Student: The target is a cystatin domain-containing protein from Fistulifera solaris: MVGGFSEIEKPEENPMLQGVTEYVQTQLPLQNQRYSFDSKKASELHLRVVQSFQQVVAGMNYRILYAVENTEGKLKGAFKVQVYDRFGDVSVTTWDDEVSVSEVSNILAGQSKLSSTDFKG

The starting antibody Fv is: VH: QVQLVQSGPEVKKPGASVKVSCKASGYNFLRYYISWVRQAPGQGLEWLGWIQPFQGLTNYAQKFQGRVTMTTDTSTSTASMELRSLRSDDTAVYYCARLNRAFTPEPGRSSSAFLDPWGQGTLVTVSS VL: DIQMTQSPVSLSASVGDRVTITCRASQSIDDRLNWYQQKPGRAPKLLIYYADILYTGGPSRFSGRGSETEFSLTISSLQPEDFATYYCQQYYDLPFTFGQGTKLEIK

The two are predicted to dock like this:
Amino acid sequence: MVGGFSEIEKPEENPMLQGVTEYVQTQLPLQNQRYSFDSKKASELHLRVVQSFQQVVAGMNYRILYAVENTEGKLKGAFKVQVYDRFGDVSVTTWDDEVSVSEVSNILAGQSKLSSTDFKG
Amino acid sequence: QVQLVQSGPEVKKPGASVKVSCKASGYNFLRYYISWVRQAPGQGLEWLGWIQPFQGLTNYAQKFQGRVTMTTDTSTSTASMELRSLRSDDTAVYYCARLNRAFTPEPGRSSSAFLDPWGQGTLVTVSS
Amino acid sequence: DIQMTQSPVSLSASVGDRVTITCRASQSIDDRLNWYQQKPGRAPKLLIYYADILYTGGPSRFSGRGSETEFSLTISSLQPEDFATYYCQQYYDLPFTFGQGTKLEIK
Repeated sequence: MVGGFSEIEKPEENPMLQGVTEYVQTQLPLQNQRYSFDSKKASELHLRVVQSFQQVVAGMNYRILYAVENTEGKLKGAFKVQVYDRFGDVSVTTWDDEVSVSEVSNILAGQSKLSSTDFKG
Repeated sequence: QVQLVQSGPEVKKPGASVKVSCKASGYNFLRYYISWVRQAPGQGLEWLGWIQPFQGLTNYAQKFQGRVTMTTDTSTSTASMELRSLRSDDTAVYYCARLNRAFTPEPGRSSSAFLDPWGQGTLVTVSS
Repeated sequence: DIQMTQSPVSLSASVGDRVTITCRASQSIDDRLNWYQQKPGRAPKLLIYYADILYTGGPSRFSGRGSETEFSLTISSLQPEDFATYYCQQYYDLPFTFGQGTKLEIK
């Protein structure tokens, strides 16, 4: 039986999440229908980790809430992912675009928080 | 340049322990696993395990479980592998290698994982 | 453990020959297969990753193919510097395992 998900403190400073985020950034215009229609415009978007959870498996599962920002840092969207990082063999297992910008803004302001069960498995 | 530089050769008697070190440079040490692989004279490659420097997570091949310990010192970007209760058939060149990755441009394809770069190798000779 | 079986174990060939080395997995590994080249007294060197992608800076005469359980490495026109031992390696599951190696020798 695998362990549960635990929250990552200071996810923006986590080097494993930095590597995962680079991968998700490359896959966003390729795999996510909301962002797949314009690769040039998608390359101008930046992902900010808002909140994340990890689960030790044969590798690591991550549940990540991303803010989508433009080059000026303005919030343009949000989504959740589950990512499996098998020692550098990284894949997105779930995309969930049903996250509002206001929900992310509240979390960034410290007014709310997700739990690990708020993610699609 | 990304480099892994290993400690020098060792000669040990059966029953002793050996510790091989591997100093990394040219990349973010915390972002990548370090694997250890050995090669007995005239033979193929055998994976011993890996360590993740950031969290200290390890995975050892079952053949070495109980005899091997892998550690890192993040302040010096150094990985170490200790092999205990040495036997003559532990004579080999021991390599450290970074578990690297490359992103693919194809949709739905995972990133890849491979060993690059490798250290220069450390000969450990176990003889009475 | 996933066993990786290479064939042939050794091969003699001449400069300019086309050479193919095979690697078979004991179970499906999708395309999680790497090829390494090793010259005597030196560390292995990544040649091909993800079954068919030539690592940056590698010579275009090398190509990989395959999926699931059967993979191959082809050298289209053998050069003097290609005489080495070649290893396949799976990264689908732990422990990572290597093929036994194929030693390519000058005829």

How does it sit on the target?

Tutor: All structures and binding outcomes here are computed, with no experiment behind them. H: and L: mark the antibody's heavy and light chains, unprefixed residues belong to the target, and numbering is sequential along each chain.

CDR-H1 and CDR-H2 cover Pro15 and Met16, while CDR-H3 runs along the helix bearing Tyr23 and reaches the strand at Val90. Both chains surround the loop residue Phe87.

Student: Does H:Q52N weaken binding?

Tutor: Yes, the predicted loss is large. H:Gln52 in CDR-H2 rests against Met16, and with asparagine no reliable pose emerges. The shorter amide may not reach, but there are no new contacts to judge by. The start remains the running best.

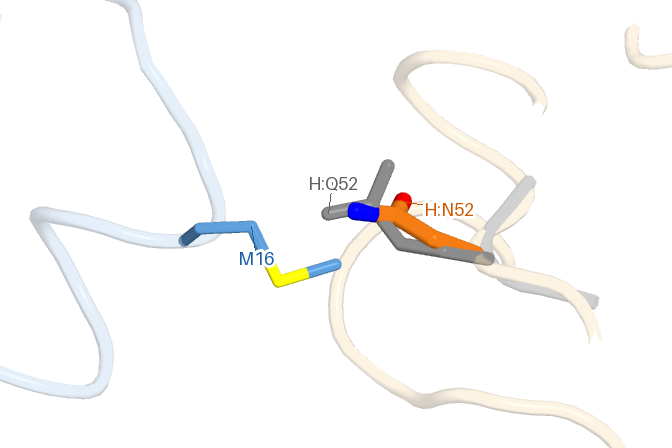
H:Q52N beside Met16, with the old side chain gray, the new one orange and target residues blue. Dashes in these pictures mark polar contacts in a single prediction; a bond that most other predictions lack is treated as absent in the text.

Student: Is the H:L57M variant a stronger binder than the running best, or a weaker one?

Tutor: Neither; it is predicted to bind equivalently. H:Leu57 in CDR-H2 only grazes Met60. The longer methionine settles against it with no evident benefit, so leucine stays.

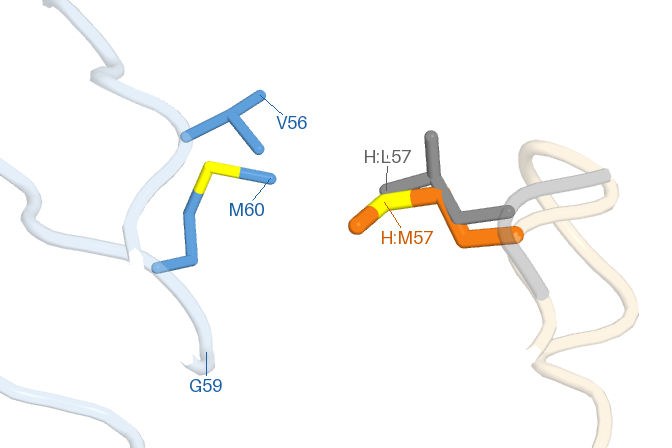
H:L57M with Val56, Gly59 and Met60.

Student: Is binding preserved, improved or reduced following H:A113I?

Tutor: Improved, in the prediction. H:Ala113 in CDR-H3 touches Gly88 and Asp89, and isoleucine also reaches Phe87. L:Tyr91 gains a backbone hydrogen bond to Arg86, while L:Phe96 loses contact with Phe87. The larger hydrophobic side chain probably fills space beside the target loop. This becomes the running best.

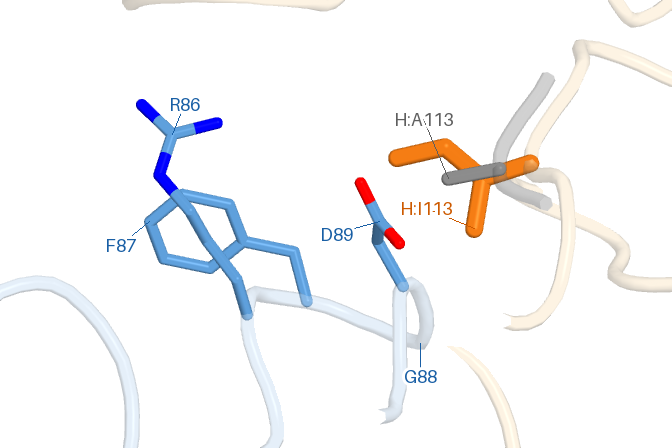
H:A113I with Arg86, Phe87, Gly88 and Asp89.

Student: Does H:P107L weaken binding?

Tutor: No, predicted binding looks unaffected. H:Pro107 in CDR-H3 leans on Leu30 in the helix. Leucine keeps that contact and adds Pro29, suggesting that either nonpolar side chain serves. Proline stays.

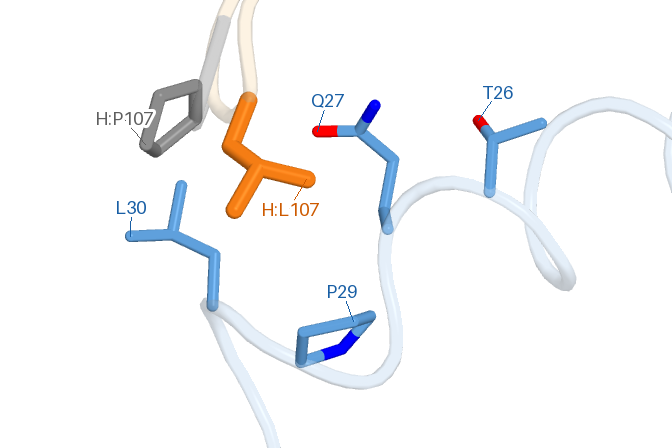
H:P107L with Thr26, Gln27, Pro29 and Leu30.

Student: Which better describes H:E106V + L:Y92K, a stronger binder or a weaker one?

Tutor: A stronger binder, as modelled. H:Glu106 in CDR-H3 only brushes Gln27 and Leu30, whereas valine makes a backbone hydrogen bond to Gln27. In CDR-L3, L:Lys92 keeps the backbone bond that tyrosine makes to Arg86. CDR-H3 may sit better against the helix, but neither mutation is tested alone, so neither can take the credit. Both carry forward.

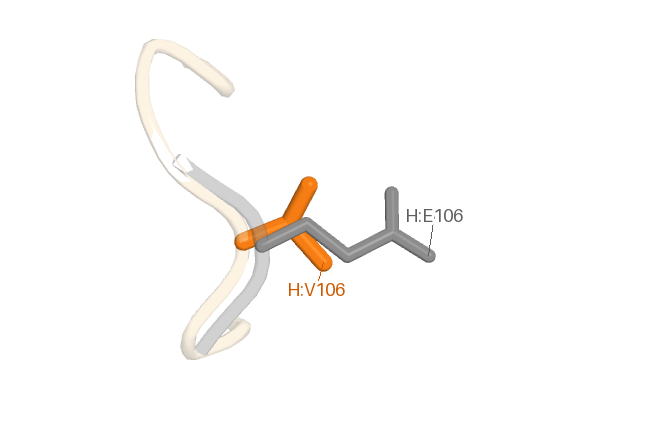
H:E106V, with no target residue near enough to be drawn.

Student: Does H:S111R preserve, improve or reduce binding?

Tutor: It reduces predicted binding. H:Ser111 in CDR-H3 nestles against Tyr23, and its hydroxyl bonds to the backbone of Gly88 and Val90. It also pairs backbone to backbone with Val90. Arginine keeps that pairing and the Tyr23 contact but loses the hydroxyl's bonds, and H:Ser110 comes off Ser91. Crowding is a plausible cause, and serine stays.

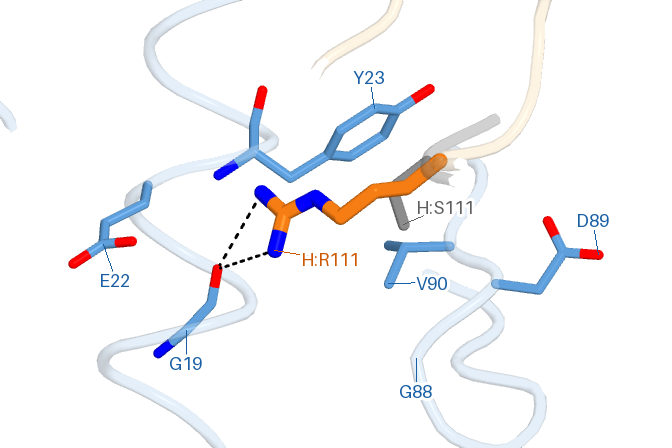
H:S111R with Tyr23, Gly88, Asp89 and Val90.

Student: Does H:S111V weaken binding?

Tutor: Yes, computed binding falls sharply. Valine touches Tyr23, Asp89 and Val90 but makes none of serine's hydrogen bonds, not even the backbone pairing. Backbone bonds from H:Gly108 to Gln27 and H:Arg109 to Tyr23 also vanish, as does the contact of H:Arg31 with Gln18, although L:Phe96 regains Phe87. Branching so near the backbone may displace the loop. The variant is dropped.

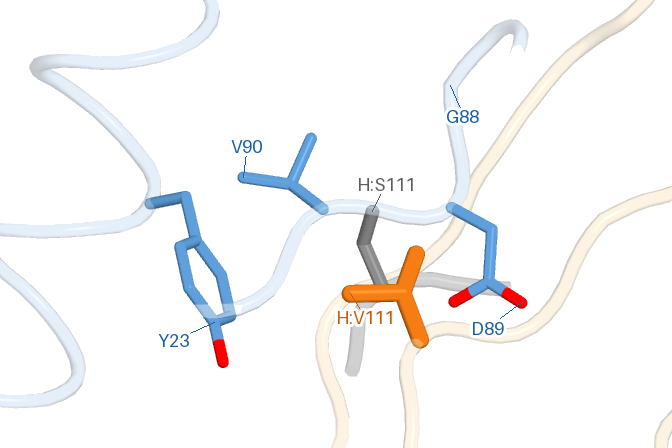
H:S111V with Tyr23, Gly88, Asp89 and Val90.

Student: Is H:P107G a stronger or a weaker binder than the running best?

Tutor: A far weaker one, by prediction. Glycine gives up proline's contact with Leu30 and scarcely reaches Gln27. Since leucine is tolerated, the ring itself seems unnecessary; lost nonpolar contact and glycine's flexibility are likelier causes. Proline stays.

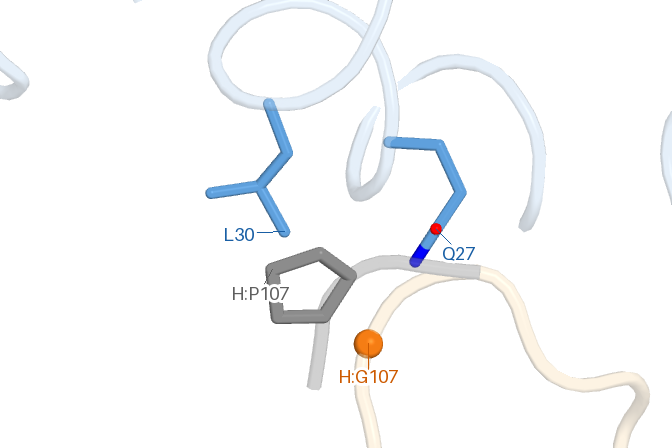
H:P107G with Gln27 and Leu30.

Student: Is binding preserved, improved or reduced following H:S111A?

Tutor: Preserved, in the model. Alanine lacks the hydroxyl's bonds but fits against Tyr23 and Val90 and keeps the backbone pairing. Set beside arginine and valine, this suggests that small size matters more than the hydroxyl. The running best keeps serine.

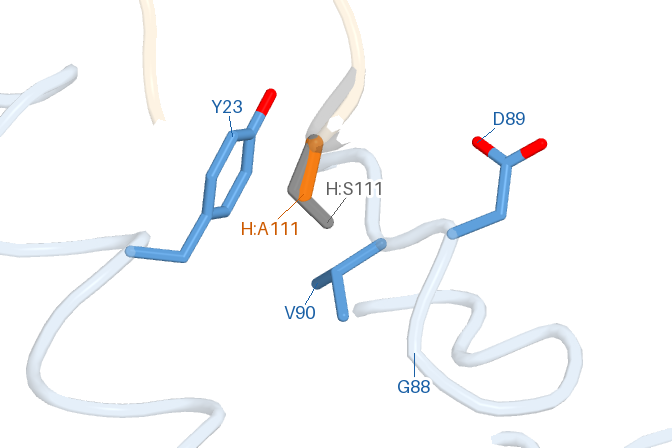
H:S111A with Tyr23, Gly88, Asp89 and Val90.

Student: Does H:L30S + H:G108I weaken binding?

Tutor: Yes, it is expected to weaken it greatly. Serine still touches Pro15, as H:Leu30 in CDR-H1 does. H:Ile108 loses glycine's backbone bond to Gln27 and finds no lasting contact. H:Ser110 lets go of Asp89 and Ser91, while H:Gln55 gains Met16. CDR-H3 may need glycine's freedom to turn here, but the two effects cannot be separated. Neither mutation is kept.

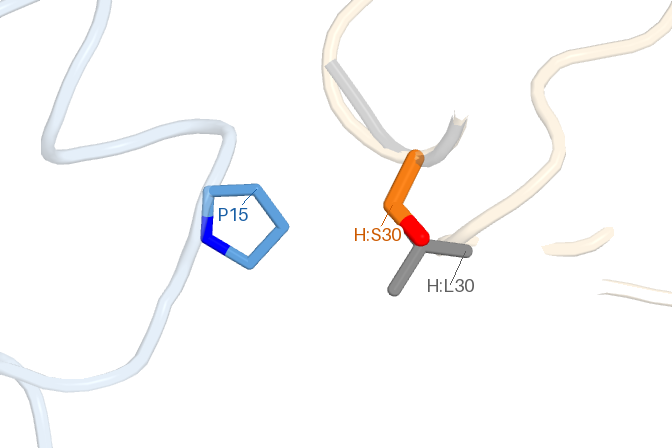
H:L30S beside Pro15.

Student: Which better describes the H:F103I variant, stronger or weaker?

Tutor: A stronger binder, as predicted. In the running best, H:Phe103 in CDR-H3 lies against Glu22 and Tyr23. Isoleucine holds both and restores the starting design's contact with Thr26. Its compact, branched shape may suit the helix surface better than a flat ring. This is the new running best.

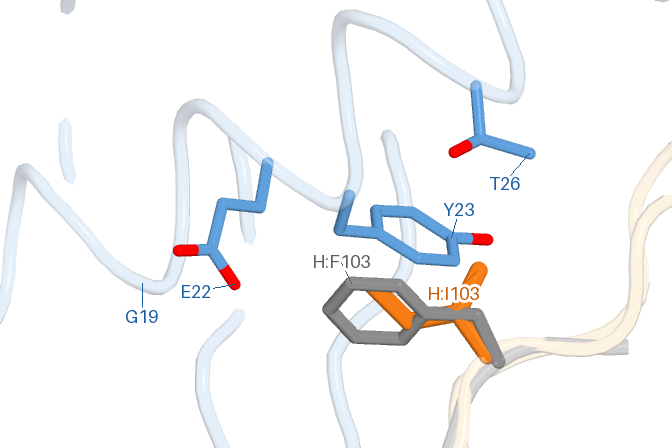
H:F103I with Gly19, Glu22, Tyr23 and Thr26.

Student: Is binding preserved, improved or reduced following H:R31W + H:F54I?

Tutor: Greatly reduced, in the prediction. H:Arg31 in CDR-H1 touches Pro15 and Gln18 and forms a salt bridge with Glu22, while H:Phe54 in CDR-H2 covers Asn14, Pro15 and Met16. The variant cannot be placed with confidence, so its contacts are unknown. Losing the charge, the phenyl ring's fit or both could be responsible. Both mutations are discarded.

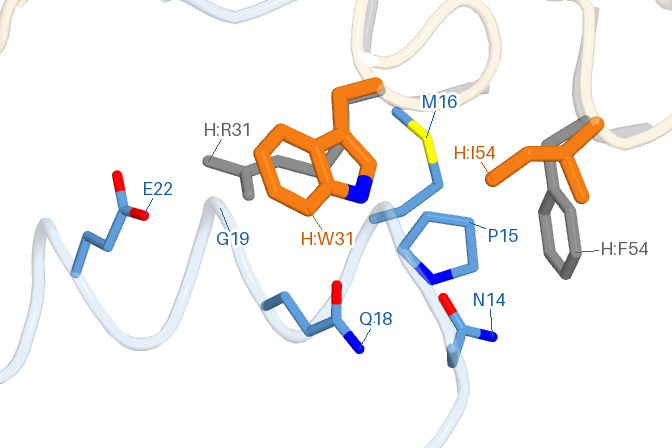
H:R31W + H:F54I laid onto the earlier design's pose, with Asn14, Pro15, Met16, Gln18 and Glu22.

Student: Does H:Y33V + H:P107W weaken binding?

Tutor: Yes, modelled binding is much weaker. Valine still meets Phe87, as H:Tyr33 in CDR-H1 does, and tryptophan extends beyond Leu30 to Gln31 and Trp95. These contacts don't explain the loss, and neither mutation can be singled out. The running best stands.

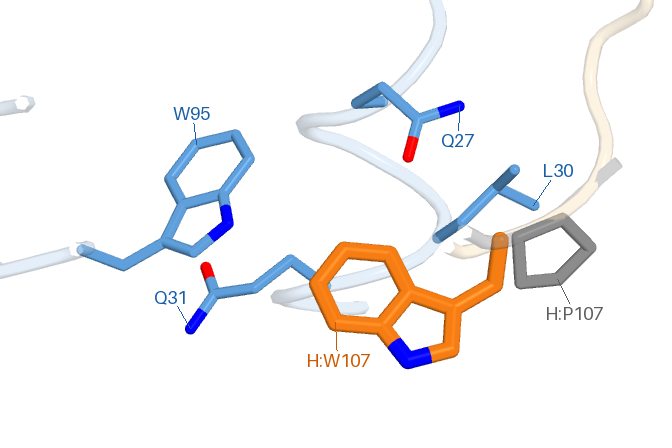
H:P107W with Gln27, Leu30, Gln31 and Trp95.

Student: Is L:R32G a stronger binder or a weaker one?

Tutor: A weaker one, as computed. L:Arg32 in CDR-L1 forms a salt bridge with Asp89, though it also lies near the positive Arg86. Glycine makes no stable contact. The bridge apparently outweighs the repulsion, and arginine stays.

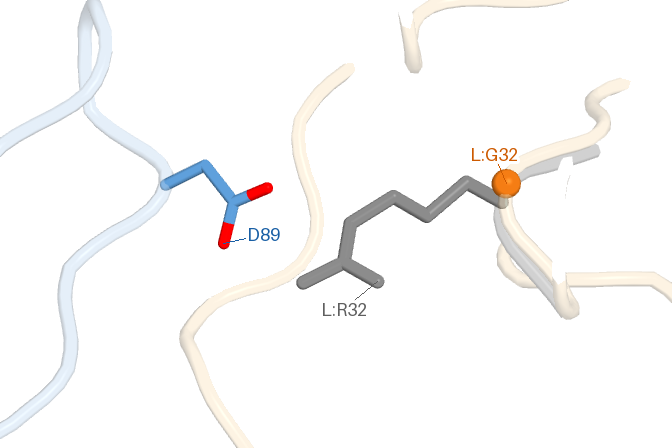
L:R32G beside Asp89.

Student: Which design is best overall?

Tutor: The one carrying H:F103I + H:E106V + H:A113I + L:Y92K. It is predicted to bind far better than the start, with a confidently modelled interface. Its sequence is: VH: QVQLVQSGPEVKKPGASVKVSCKASGYNFLRYYISWVRQAPGQGLEWLGWIQPFQGLTNYAQKFQGRVTMTTDTSTSTASMELRSLRSDDTAVYYCARLNRAITPVPGRSSSIFLDPWGQGTLVTVSS VL: DIQMTQSPVSLSASVGDRVTITCRASQSIDDRLNWYQQKPGRAPKLLIYYADILYTGGPSRFSGRGSETEFSLTISSLQPEDFATYYCQQYKDLPFTFGQGTKLEIK

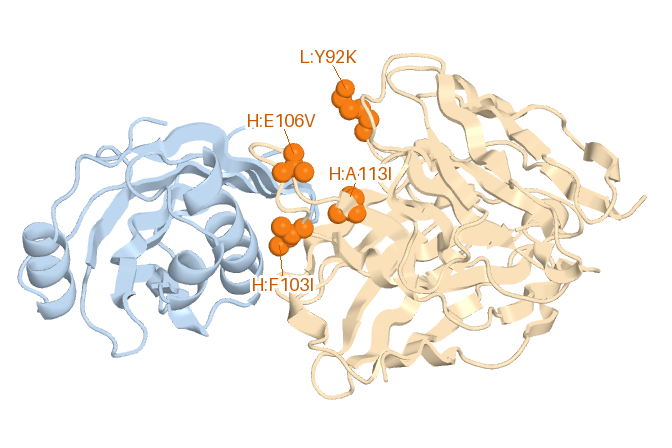
The whole final complex, with the target pale blue, the binder pale orange and side chains that differ from the start as orange spheres.

Student: What does this target want from a binder?

Tutor: The predictions favor a close-fitting CDR-H3, with H:Ile103 against the helix, H:Ile113 beside Gly88 and Asp89, and proline or leucine at H:107 against Leu30. They favor serine or alanine at H:111, where the backbone pairs with Val90, and H:Val106 with L:Lys92 as a pair.

Around that loop, they favor keeping the positive L:Arg32 opposite Asp89. The best model also retains H:Arg31 opposite Glu22, H:Gln52 and H:Phe54 over Met16, and aromatic and leucine side chains around Phe87.

They argue against shortening H:Gln52, putting a bulky or branched side chain at H:111, or placing glycine at H:107 or L:32. Replacing H:Leu30, H:Arg31, H:Tyr33, H:Phe54 or H:Gly108 also looks risky, though that evidence comes only from paired mutations. Touching more of the target does not by itself improve predicted binding.